A binder at this site on the bacterial UPF0235 protein EPO44_18040 had to satisfy several kinds of chemistry within a small area. An acidic helix ended in exposed backbone groups, a patch of aromatic and aliphatic side chains lay beside it, and lysines flanked both. The binder was an antibody Fv with a heavy chain (HC) and a light chain (LC).

Target sequence: MAFKIWITVKPQAKREEVKKTAEGEYAASVHAPAREGKANEALVELLADHFSVPKSSVKIIRGQTGRKKLVEIT

Starting Fv: VH: QVQLVQSGAEVKKPGASVKVSCKAFGYTFLDYAIHWVRQAPGQGLEWVGWIIIEFGNANYAQKFQGRVTMTRDTSISTAYMELSRLRSDDTAVYYCARLDNKRSPRKTGSYWGQGTMVTVSS VL: DIQMTQSPSSVSASVGDRVTIACRASQSISKDLNWYQQRPGKAPQLLIYAANKLESGVPSRFSGSGSGTDFTLTINSLQPEDFATYYCQQNYKNPYTFGGGTKLEIK

Predicted structure:
């Protein structure tokens, strides 16, 4: 049911986009800055849009660094 | 140009199963999810679930859990919804739809199939 | 599940009238609310998304407002083609849920 993907986040981008980089791996560009959880909020909205699911289906469950995140889609 | 075309009407007996198809035209099928929504005669709209076409992963409304299966065949750009153990209150028009959230430029709309009437009668 | 309560269930109006339709969510859904129009025998069509944003090709006489739990669809200067059933729908969380509908009838 749940599905997990790796996301590399590029904050302060001119264009918001999601690009597949490998199976289960994506690069996500967001306008938002990296600070104060704003990039995470933008990421959730962008990924929900990408997969056509509600925001509540998208959860950042962990990553190794701030720029690389493990995301669960339920 | 985006178009979703569904299979024809079905008449089923209680306890049977039905499989509705939804063929997509005019866009890259893999890039979008397909939602299924039903409407009983004279009633409102009820969401059944979604399938993420790229992965084949699905989420179902709890009332259908265990009776519904959503699949796709990417080689023919077609999504399927199968509902089993049919009962009379499953009588409805079943729609497939692309329900984009419209945050990014290429996620541009809401597109619905023409609907498939499924009648369950003894 | 998030219940969507829509009112009124029906309204009679004349061409040229202004109509408002209310939709209330059982919990906050932020602005994650859509409005659909459904004509008899047809699939629903999106009018408004994100509570107040007009879908491409939808006439400007349609507008939406609200946030949180209380939302409104307004139709200014009704036209003959506007007589249909209208649904609100939340896409805040699974399962997506719809209001019960508002049937707009010609007077």
């Amino acid at each position: 049911m749940a599905f997990k993907i790796w996301i590399t986040v590029k904050p302060q981008a001119k264009r918001e986009e999601v690009k597949k980089t490998a199976e289960g791996e994506y690069a996500a560009s967001v306008h938002a800055p990296a600070r104060e959880g704003k990039a995470n909020e933008a990421l959730v909205e962008l990924l929900a849009d990408h997969f056509s699911v509600p925001k509540s289906s998208v959860k950042i469950i962990r990553g190794q660094t701030g720029r690389k995140k493990l995301v669960e889609i339920t | 140009q985006v178009q979703l075309v569904q299979s024809g009407a079905e008449v089923k007996k209680p306890g049977a199963s039905v499989k509705v198809s939804c063929k997509a035209f005019g866009y890259t099928f893999l890039d979008y999810a397909i939602h299924w929504v039903r409407q009983a005669p004279g009633q409102g709209l009820e969401w059944v679930g979604w399938i993420i076409i790229e992965f084949g992963n699905a989420n179902y409304a709890q009332k259908f859990q265990g009776r519904v299966t959503m699949t796709r065949d990417t080689s023919i750009s077609t999504a399927y919804m199968e509902l089993s153990r049919l009962r009379s209150d499953d009588t409805a028009v079943y729609y497939c739809a692309r329900l984009d959230n419209k945050r990014s430029p290429r996620k541009t709309g809401s597109y619905w199939g023409q609907g498939t009437m499924v009648t369950v009668s003894s | 599940d998030i219940q969507m309560t829509q009112s009124p269930s029906s309204v009679s109006a004349s061409v040229g009238d202004r109509v408002t339709i209310a939709c209330r969510a059982s919990q906050s859904i932020s602005k994650d609310l859509n409005w659909y129009q459904q004509r008899p025998g047809k699939a629903p069509q999106l009018l408004i998304y994100a509570a107040n944003k007009l879908e491409s090709g939808v006439p400007s006489r349609f507008s939406g407002s609200g946030s949180g739990t209380d939302f409104t669809l307004t139709i200014n200067s009704l036209q003959p083609e506007d007589f249909a059933t209208y649904y609100c729908q939340q896409n805040y969380k699974n399962p997506y849920t719809f209001g019960g509908g508002t049937k707009l009838e010609i007077k």

All structures were modelled and all binding effects predicted from those models, with nothing measured. Numbering is sequential along each chain, and residues without an HC or LC label belong to the target. Each mutant was built on and compared with the reference, the best design up to that point.

In the starting model, CDR-H3 lay along the acidic helix, with HC Arg103 paired with Glu16 and Glu45 and HC Asn101 hydrogen-bonded to the target backbone. CDR-H2 covered Phe3, Phe51 and Val53, while the light chain met the stretch from Pro54 to Ser57.

The first mutant, HC p.Asn57Asp + p.Arg103Gln + p.Lys107Tyr, was predicted to bind much more weakly. HC Asn57 had contacted Met1 and Phe3, HC Arg103 had formed two salt bridges, and HC Lys107 had rested against Asp49 and His50. The mutant could not be placed reliably. Removing two positive charges near an acidic surface may have hurt, but no single edit could be blamed.

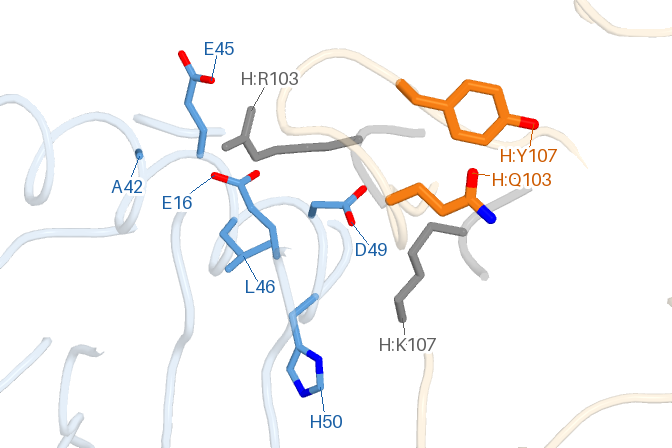
HC p.Arg103Gln + p.Lys107Tyr is laid onto the earlier pose near Glu16, Glu45, Asp49 and His50, with old side chains gray, new ones orange and target residues blue. Each close-up shows one of several predicted models, with close polar atoms joined by dashes; the description keeps to bonds found in a majority of the models.

HC p.Asn101Arg + p.Lys102Asn + LC p.Asp32Tyr was predicted to be deleterious. HC Arg101 gained salt bridges to Glu45 and Asp49 but gave up the asparagine's hydrogen bonds to the backbone of Ala48 and Val53. HC Asn102 lost a backbone hydrogen bond to Asp49, and LC Tyr32 exchanged a salt bridge with Lys55 for a hydrogen bond to Glu45. The new pairings apparently did not repay these losses.

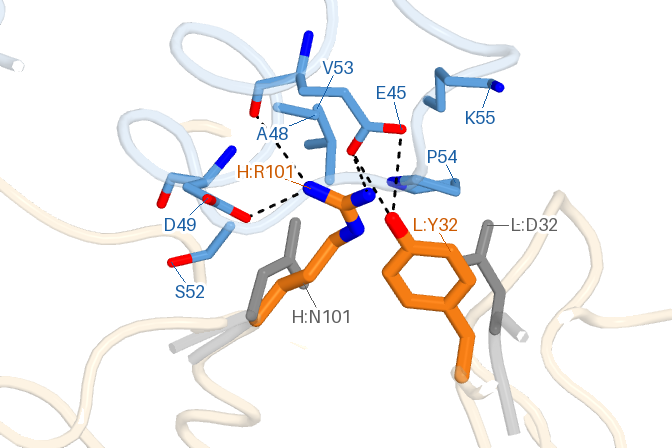
HC p.Asn101Arg + LC p.Asp32Tyr is shown with Glu45, Ala48, Asp49, Val53 and Lys55.

On its own, LC p.Asp32Tyr was also predicted to weaken binding. The aspartate had paired with Lys55, and with tyrosine there the model found no dependable binding mode. A neutral ring could not replace that charge pairing, which was the likeliest cost.

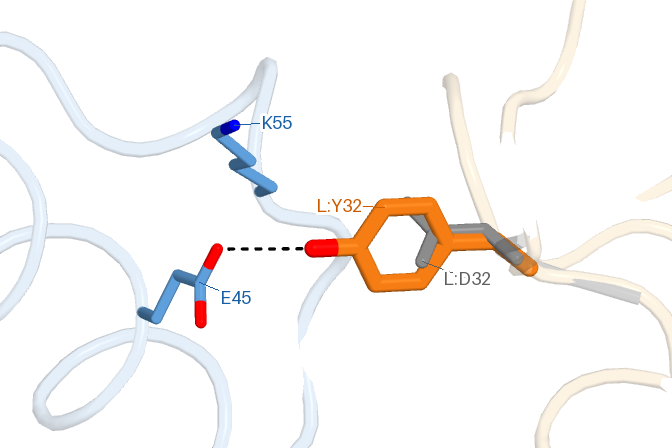
LC p.Asp32Tyr is shown with Glu45 and Lys55.

For HC p.Asp31Tyr + p.His35Gln + p.Arg103Lys, the prediction was strongly deleterious. HC Asp31 had only grazed His50, whereas HC His35 had bonded to the Ser52 backbone and HC Arg103 had lain along Glu45, Leu46 and Asp49. The new contacts were uncertain. Lysine kept the charge but lacked arginine's broad hydrogen-bonding group, one possible cause among the three edits.

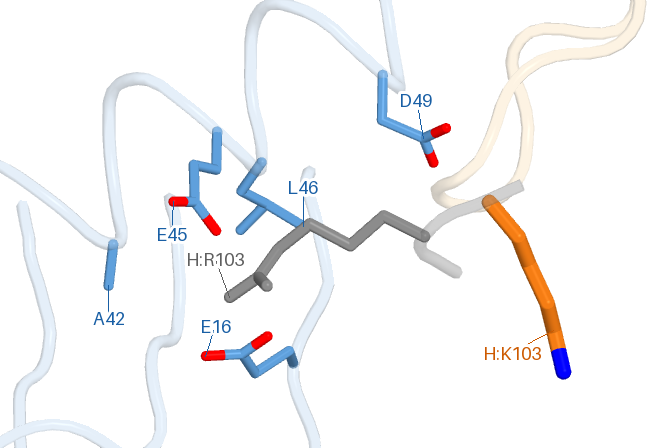
HC p.Arg103Lys appears beside Glu16, Glu45, Leu46 and Asp49.

HC p.Phe55Val + p.Ala58Ile + p.Asp100His was predicted to bind more weakly. HC Phe55 had spanned Phe3, Tyr26 and Phe51, of which valine reached only Phe3. HC Ile58 settled against Met1, and HC His100 lost a marginal contact with Ser52. Valine may have been too short for the aromatic patch, though its effect was not isolated.

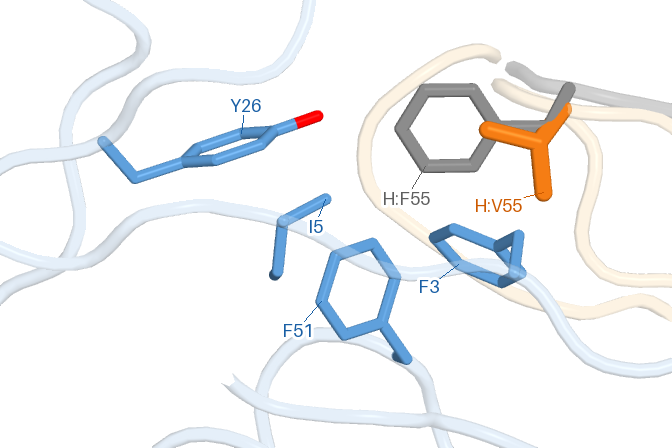
HC p.Phe55Val is shown with Phe3, Ile5, Tyr26 and Phe51.

The single edit HC p.Asn101Ile was predicted to be deleterious. Isoleucine could not bond to the backbone of Ala48 and Val53, and it merely brushed Asp49. Nearby, HC Lys102 gained contacts with Asp49, and HC Arg103 switched its salt bridges from Glu16 and Glu45 to Asp49. This suggested that the asparagine had helped position the loop.

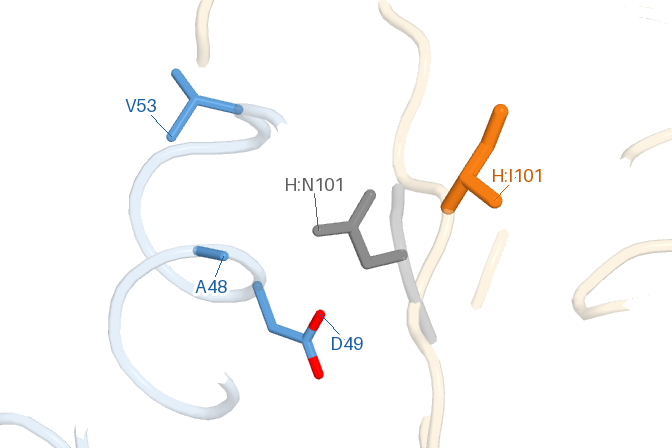
HC p.Asn101Ile is drawn with Ala48, Asp49 and Val53.

The single edit HC p.Phe55Leu was predicted to be beneficial, and this mutant became the reference. Leucine kept the contacts with Phe3 and Phe51 while releasing Tyr26. HC Glu54 now lay against Tyr26, and HC Asn57 gained a hydrogen bond to the Ile73 backbone. Leucine seemed long enough to reach both phenylalanines, as valine had not, yet compact enough to let its neighbours close in.

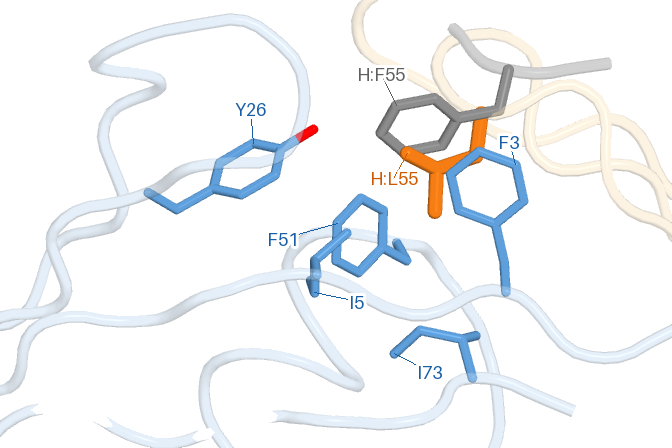
HC p.Phe55Leu is shown with Phe3, Tyr26, Phe51 and Ile73.

With HC p.Glu54Trp, predicted binding was far weaker. The glutamate had formed a salt bridge with Lys20 and a hydrogen bond with Tyr26, and its replacement left the complex without a trustworthy arrangement. A bulky, uncharged indole probably did not suit this polar rim of the aromatic patch.

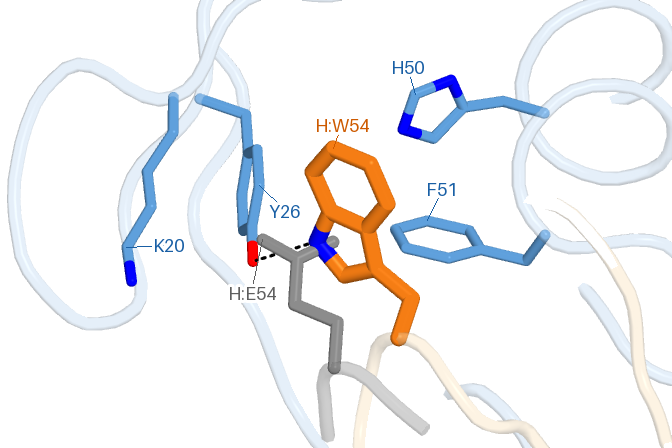
HC p.Glu54Trp appears with Lys20, Tyr26, His50 and Phe51.

HC p.Asn101His was predicted to bind more weakly than the reference. Histidine retained contact with Ser52 but made neither of the hydrogen bonds to Ala48 and Val53. More distant contacts also lapsed, including HC Trp50 with Thr74 and HC Glu54 with Lys20. Polarity alone thus seemed insufficient without the geometry of the amide.

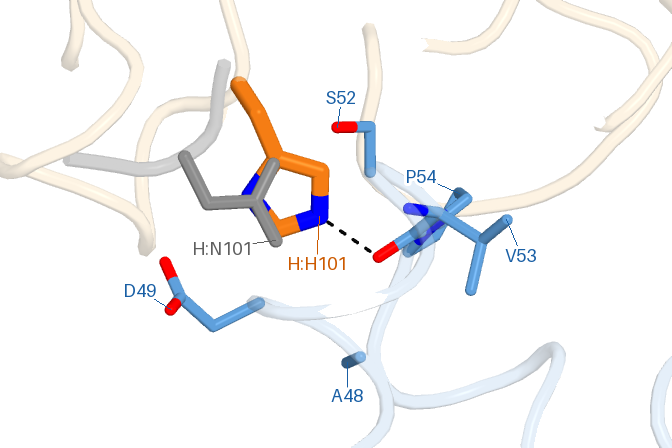
HC p.Asn101His is shown with Ala48, Asp49, Ser52 and Val53.

In the light chain, LC p.Tyr96Asp was predicted to be strongly deleterious. The tyrosine had rested on Pro54, and no credible placement emerged for the mutant. Aromatic rings pack well against proline, so the edit plausibly removed a useful surface and put a charge where it was hard to solvate.

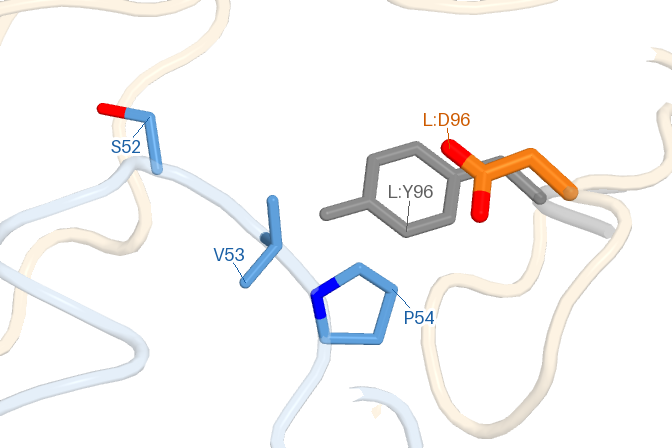
LC p.Tyr96Asp is drawn with Ser52, Val53 and Pro54.

HC p.Asn101Leu lowered predicted affinity. Leucine touched Ala48 and Ser52 but offered no side-chain hydrogen bonds, and the salt bridges from HC Glu54 to Lys20 and from HC Arg103 to Glu16 disappeared. Because leucine roughly matches asparagine in shape, the result pointed to the missing amide.

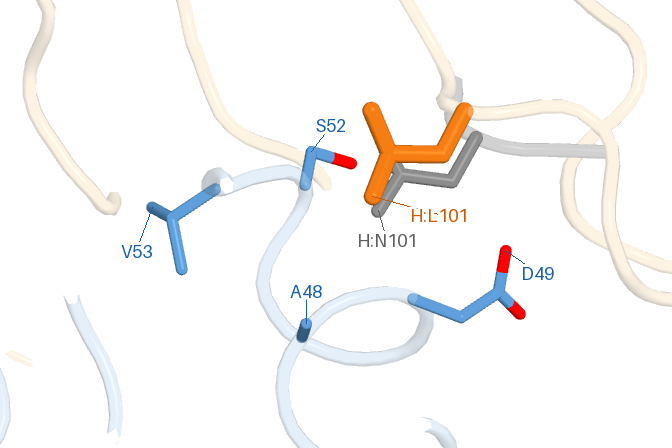
HC p.Asn101Leu appears beside Ala48, Asp49, Ser52 and Val53.

LC p.Asn94Leu was predicted to be deleterious. Leucine stayed against Pro54 but lost the asparagine's hydrogen bond to Ser57. In the other chain, HC Glu54 traded its Lys20 salt bridge for a hydrogen bond to His50, and HC Trp50 left Thr74. The small polar contact may have helped orient the whole Fv.

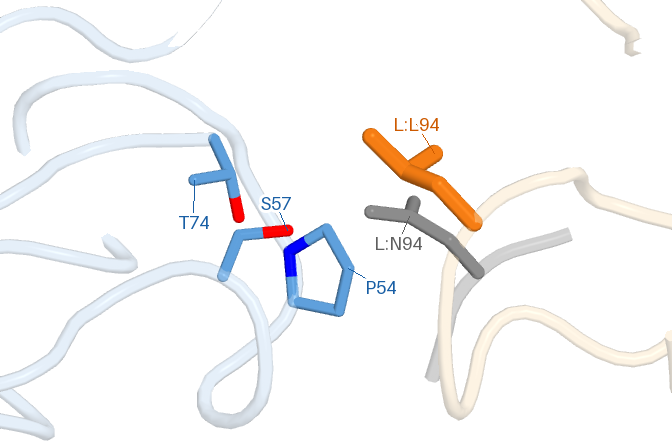
LC p.Asn94Leu is shown with Pro54, Ser57 and Thr74.

The mutant HC p.Asp100Tyr was predicted to bind more weakly. The aspartate had scarcely reached Ser52 and the tyrosine found no lasting partner, so direct contacts did not explain the result. An indirect effect on loop shape was possible, since HC His35, HC Trp50 and HC Glu54 lost their respective interactions with Ser52, Thr74 and Lys20.

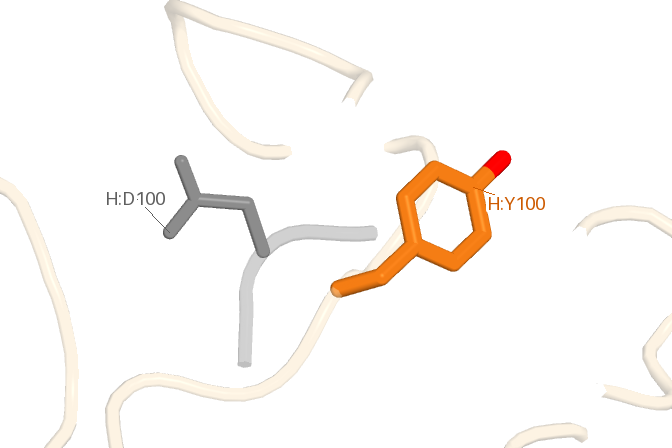
HC p.Asp100Tyr is shown with the old binder laid onto the new pose and no target residue close enough to draw.

HC p.Glu54Asp + p.Asn57Leu + p.Pro105Ser was predicted to bind more tightly, and all three edits entered the reference. HC Asp54 preserved the bonds to Lys20 and Tyr26 and also lay against the lysine. HC Leu57 gave up the hydrogen bond to Ile73 but packed across Met1, Ala2, Phe3 and Ile73. Neither residue at HC position 105 held a steady contact.

Elsewhere, HC Asn101 gained a hydrogen bond to Asp49, while HC Arg103 and HC Ser104 lost theirs and the salt bridge to Glu16 lapsed. Broader hydrophobic coverage by the leucine was a plausible source of the gain, but the edits were not tested separately.

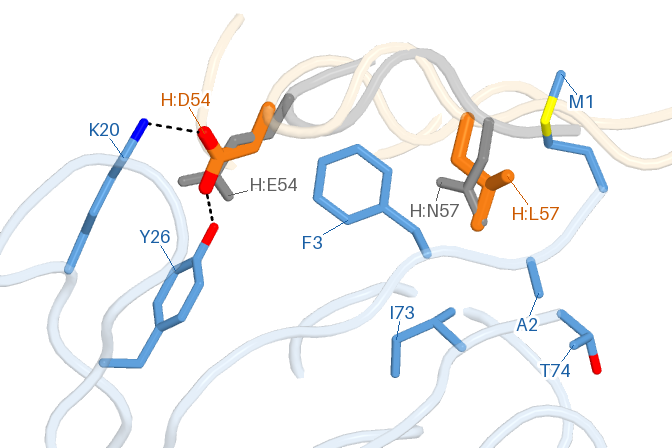
HC p.Glu54Asp + p.Asn57Leu is drawn with Met1, Ala2, Phe3, Lys20, Tyr26 and Ile73.

The combination HC p.Asp31Thr + p.Trp50Phe + p.Asp54Trp was predicted to be strongly deleterious. HC Trp50 had covered Val53 and Thr74, HC Asp54 had held Lys20 and Tyr26, and HC Asp31 had been peripheral. The mutant's position was too uncertain to assign contacts. The result echoed the earlier tryptophan at HC position 54, although the other edits may have contributed.

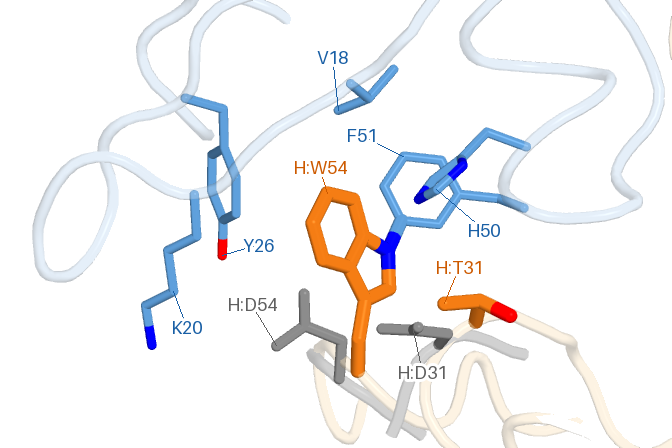
HC p.Asp31Thr + p.Asp54Trp appears with Lys20, Tyr26, His50 and Phe51.

The charge reversal HC p.Lys107Glu was predicted to be beneficial and was carried into the reference. The lysine had touched His50 and bonded to its backbone, whereas glutamate made no persistent target contact. HC Arg106 took over that backbone bond, HC Arg103 regained Glu16, and the backbone of HC Asn101 bonded to Ser52. The benefit therefore appeared indirect, perhaps because less crowding of positive charge let CDR-H3 settle differently.

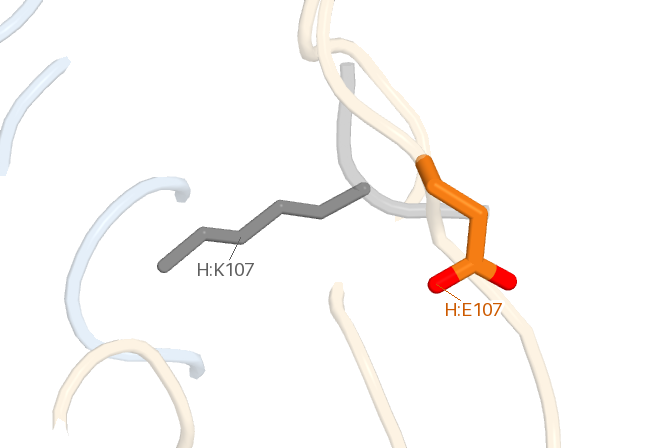
HC p.Lys107Glu is shown with the old binder laid onto the new pose and no target residue within drawing range.

HC p.Asn101Val was predicted to bind far more weakly. The asparagine had by then been hydrogen-bonded to Ala48, Asp49, Ser52 and Val53, while valine only skimmed Asp49. HC Arg103 lost Glu16 and HC Arg106 lost its bond to His50. New hydrogen bonds from HC His35, HC Asp100 and HC Lys102 apparently could not make up for that network.

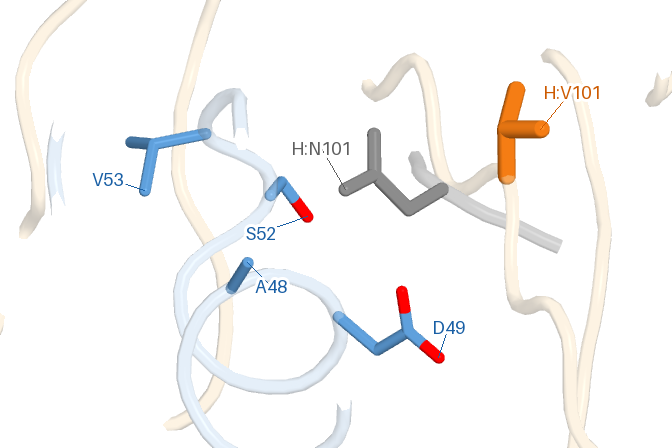
HC p.Asn101Val is drawn with Ala48, Asp49, Ser52 and Val53.

The best design overall carried HC p.Glu54Asp + p.Phe55Leu + p.Asn57Leu + p.Pro105Ser + p.Lys107Glu with an unchanged light chain. It was predicted to bind far more tightly than the starting Fv, and its interface was modelled with confidence.

Final Fv: VH: QVQLVQSGAEVKKPGASVKVSCKAFGYTFLDYAIHWVRQAPGQGLEWVGWIIIDLGLANYAQKFQGRVTMTRDTSISTAYMELSRLRSDDTAVYYCARLDNKRSSRETGSYWGQGTMVTVSS VL: DIQMTQSPSSVSASVGDRVTIACRASQSISKDLNWYQQRPGKAPQLLIYAANKLESGVPSRFSGSGSGTDFTLTINSLQPEDFATYYCQQNYKNPYTFGGGTKLEIK

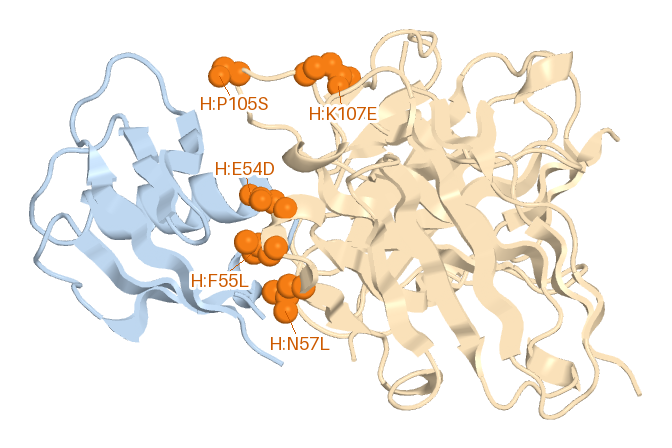
The whole final complex is shown with the target pale blue, the binder pale orange and the side chains that differ from the start as orange spheres.

Taken together, the predictions favored precise hydrogen bonding at the end of the target's helix, with hydrophobic packing beside it. Asparagine at HC position 101 was the clearest preference, since isoleucine, leucine, valine and histidine each lost its bonds to the target backbone and lowered predicted affinity. On the patch formed by Met1, Phe3, Phe51 and Ile73, the favored design placed leucines at HC positions 55 and 57, though only the first was tested alone. HC Trp50 and HC Ile52 extended that cover over Val53. At the rim, a carboxylate at HC position 54 suited Lys20 and Tyr26, and tryptophan was strongly disfavored.

Along the helix, the best model used HC Arg103 against Glu16 and Asp49 and HC Arg106 against His50, yet glutamate was preferred to lysine at HC position 107, so positive charge seemed useful only where well placed. In the light chain, the predictions favored the ring of LC Tyr96 on Pro54, the amide of LC Asn94 at Ser57, and aspartate over tyrosine at LC position 32. They argued against putting an acid on the proline, against replacing the polar anchors with hydrophobic bulk, and against assuming that a residue with little target contact, such as HC Asp100, was free to change.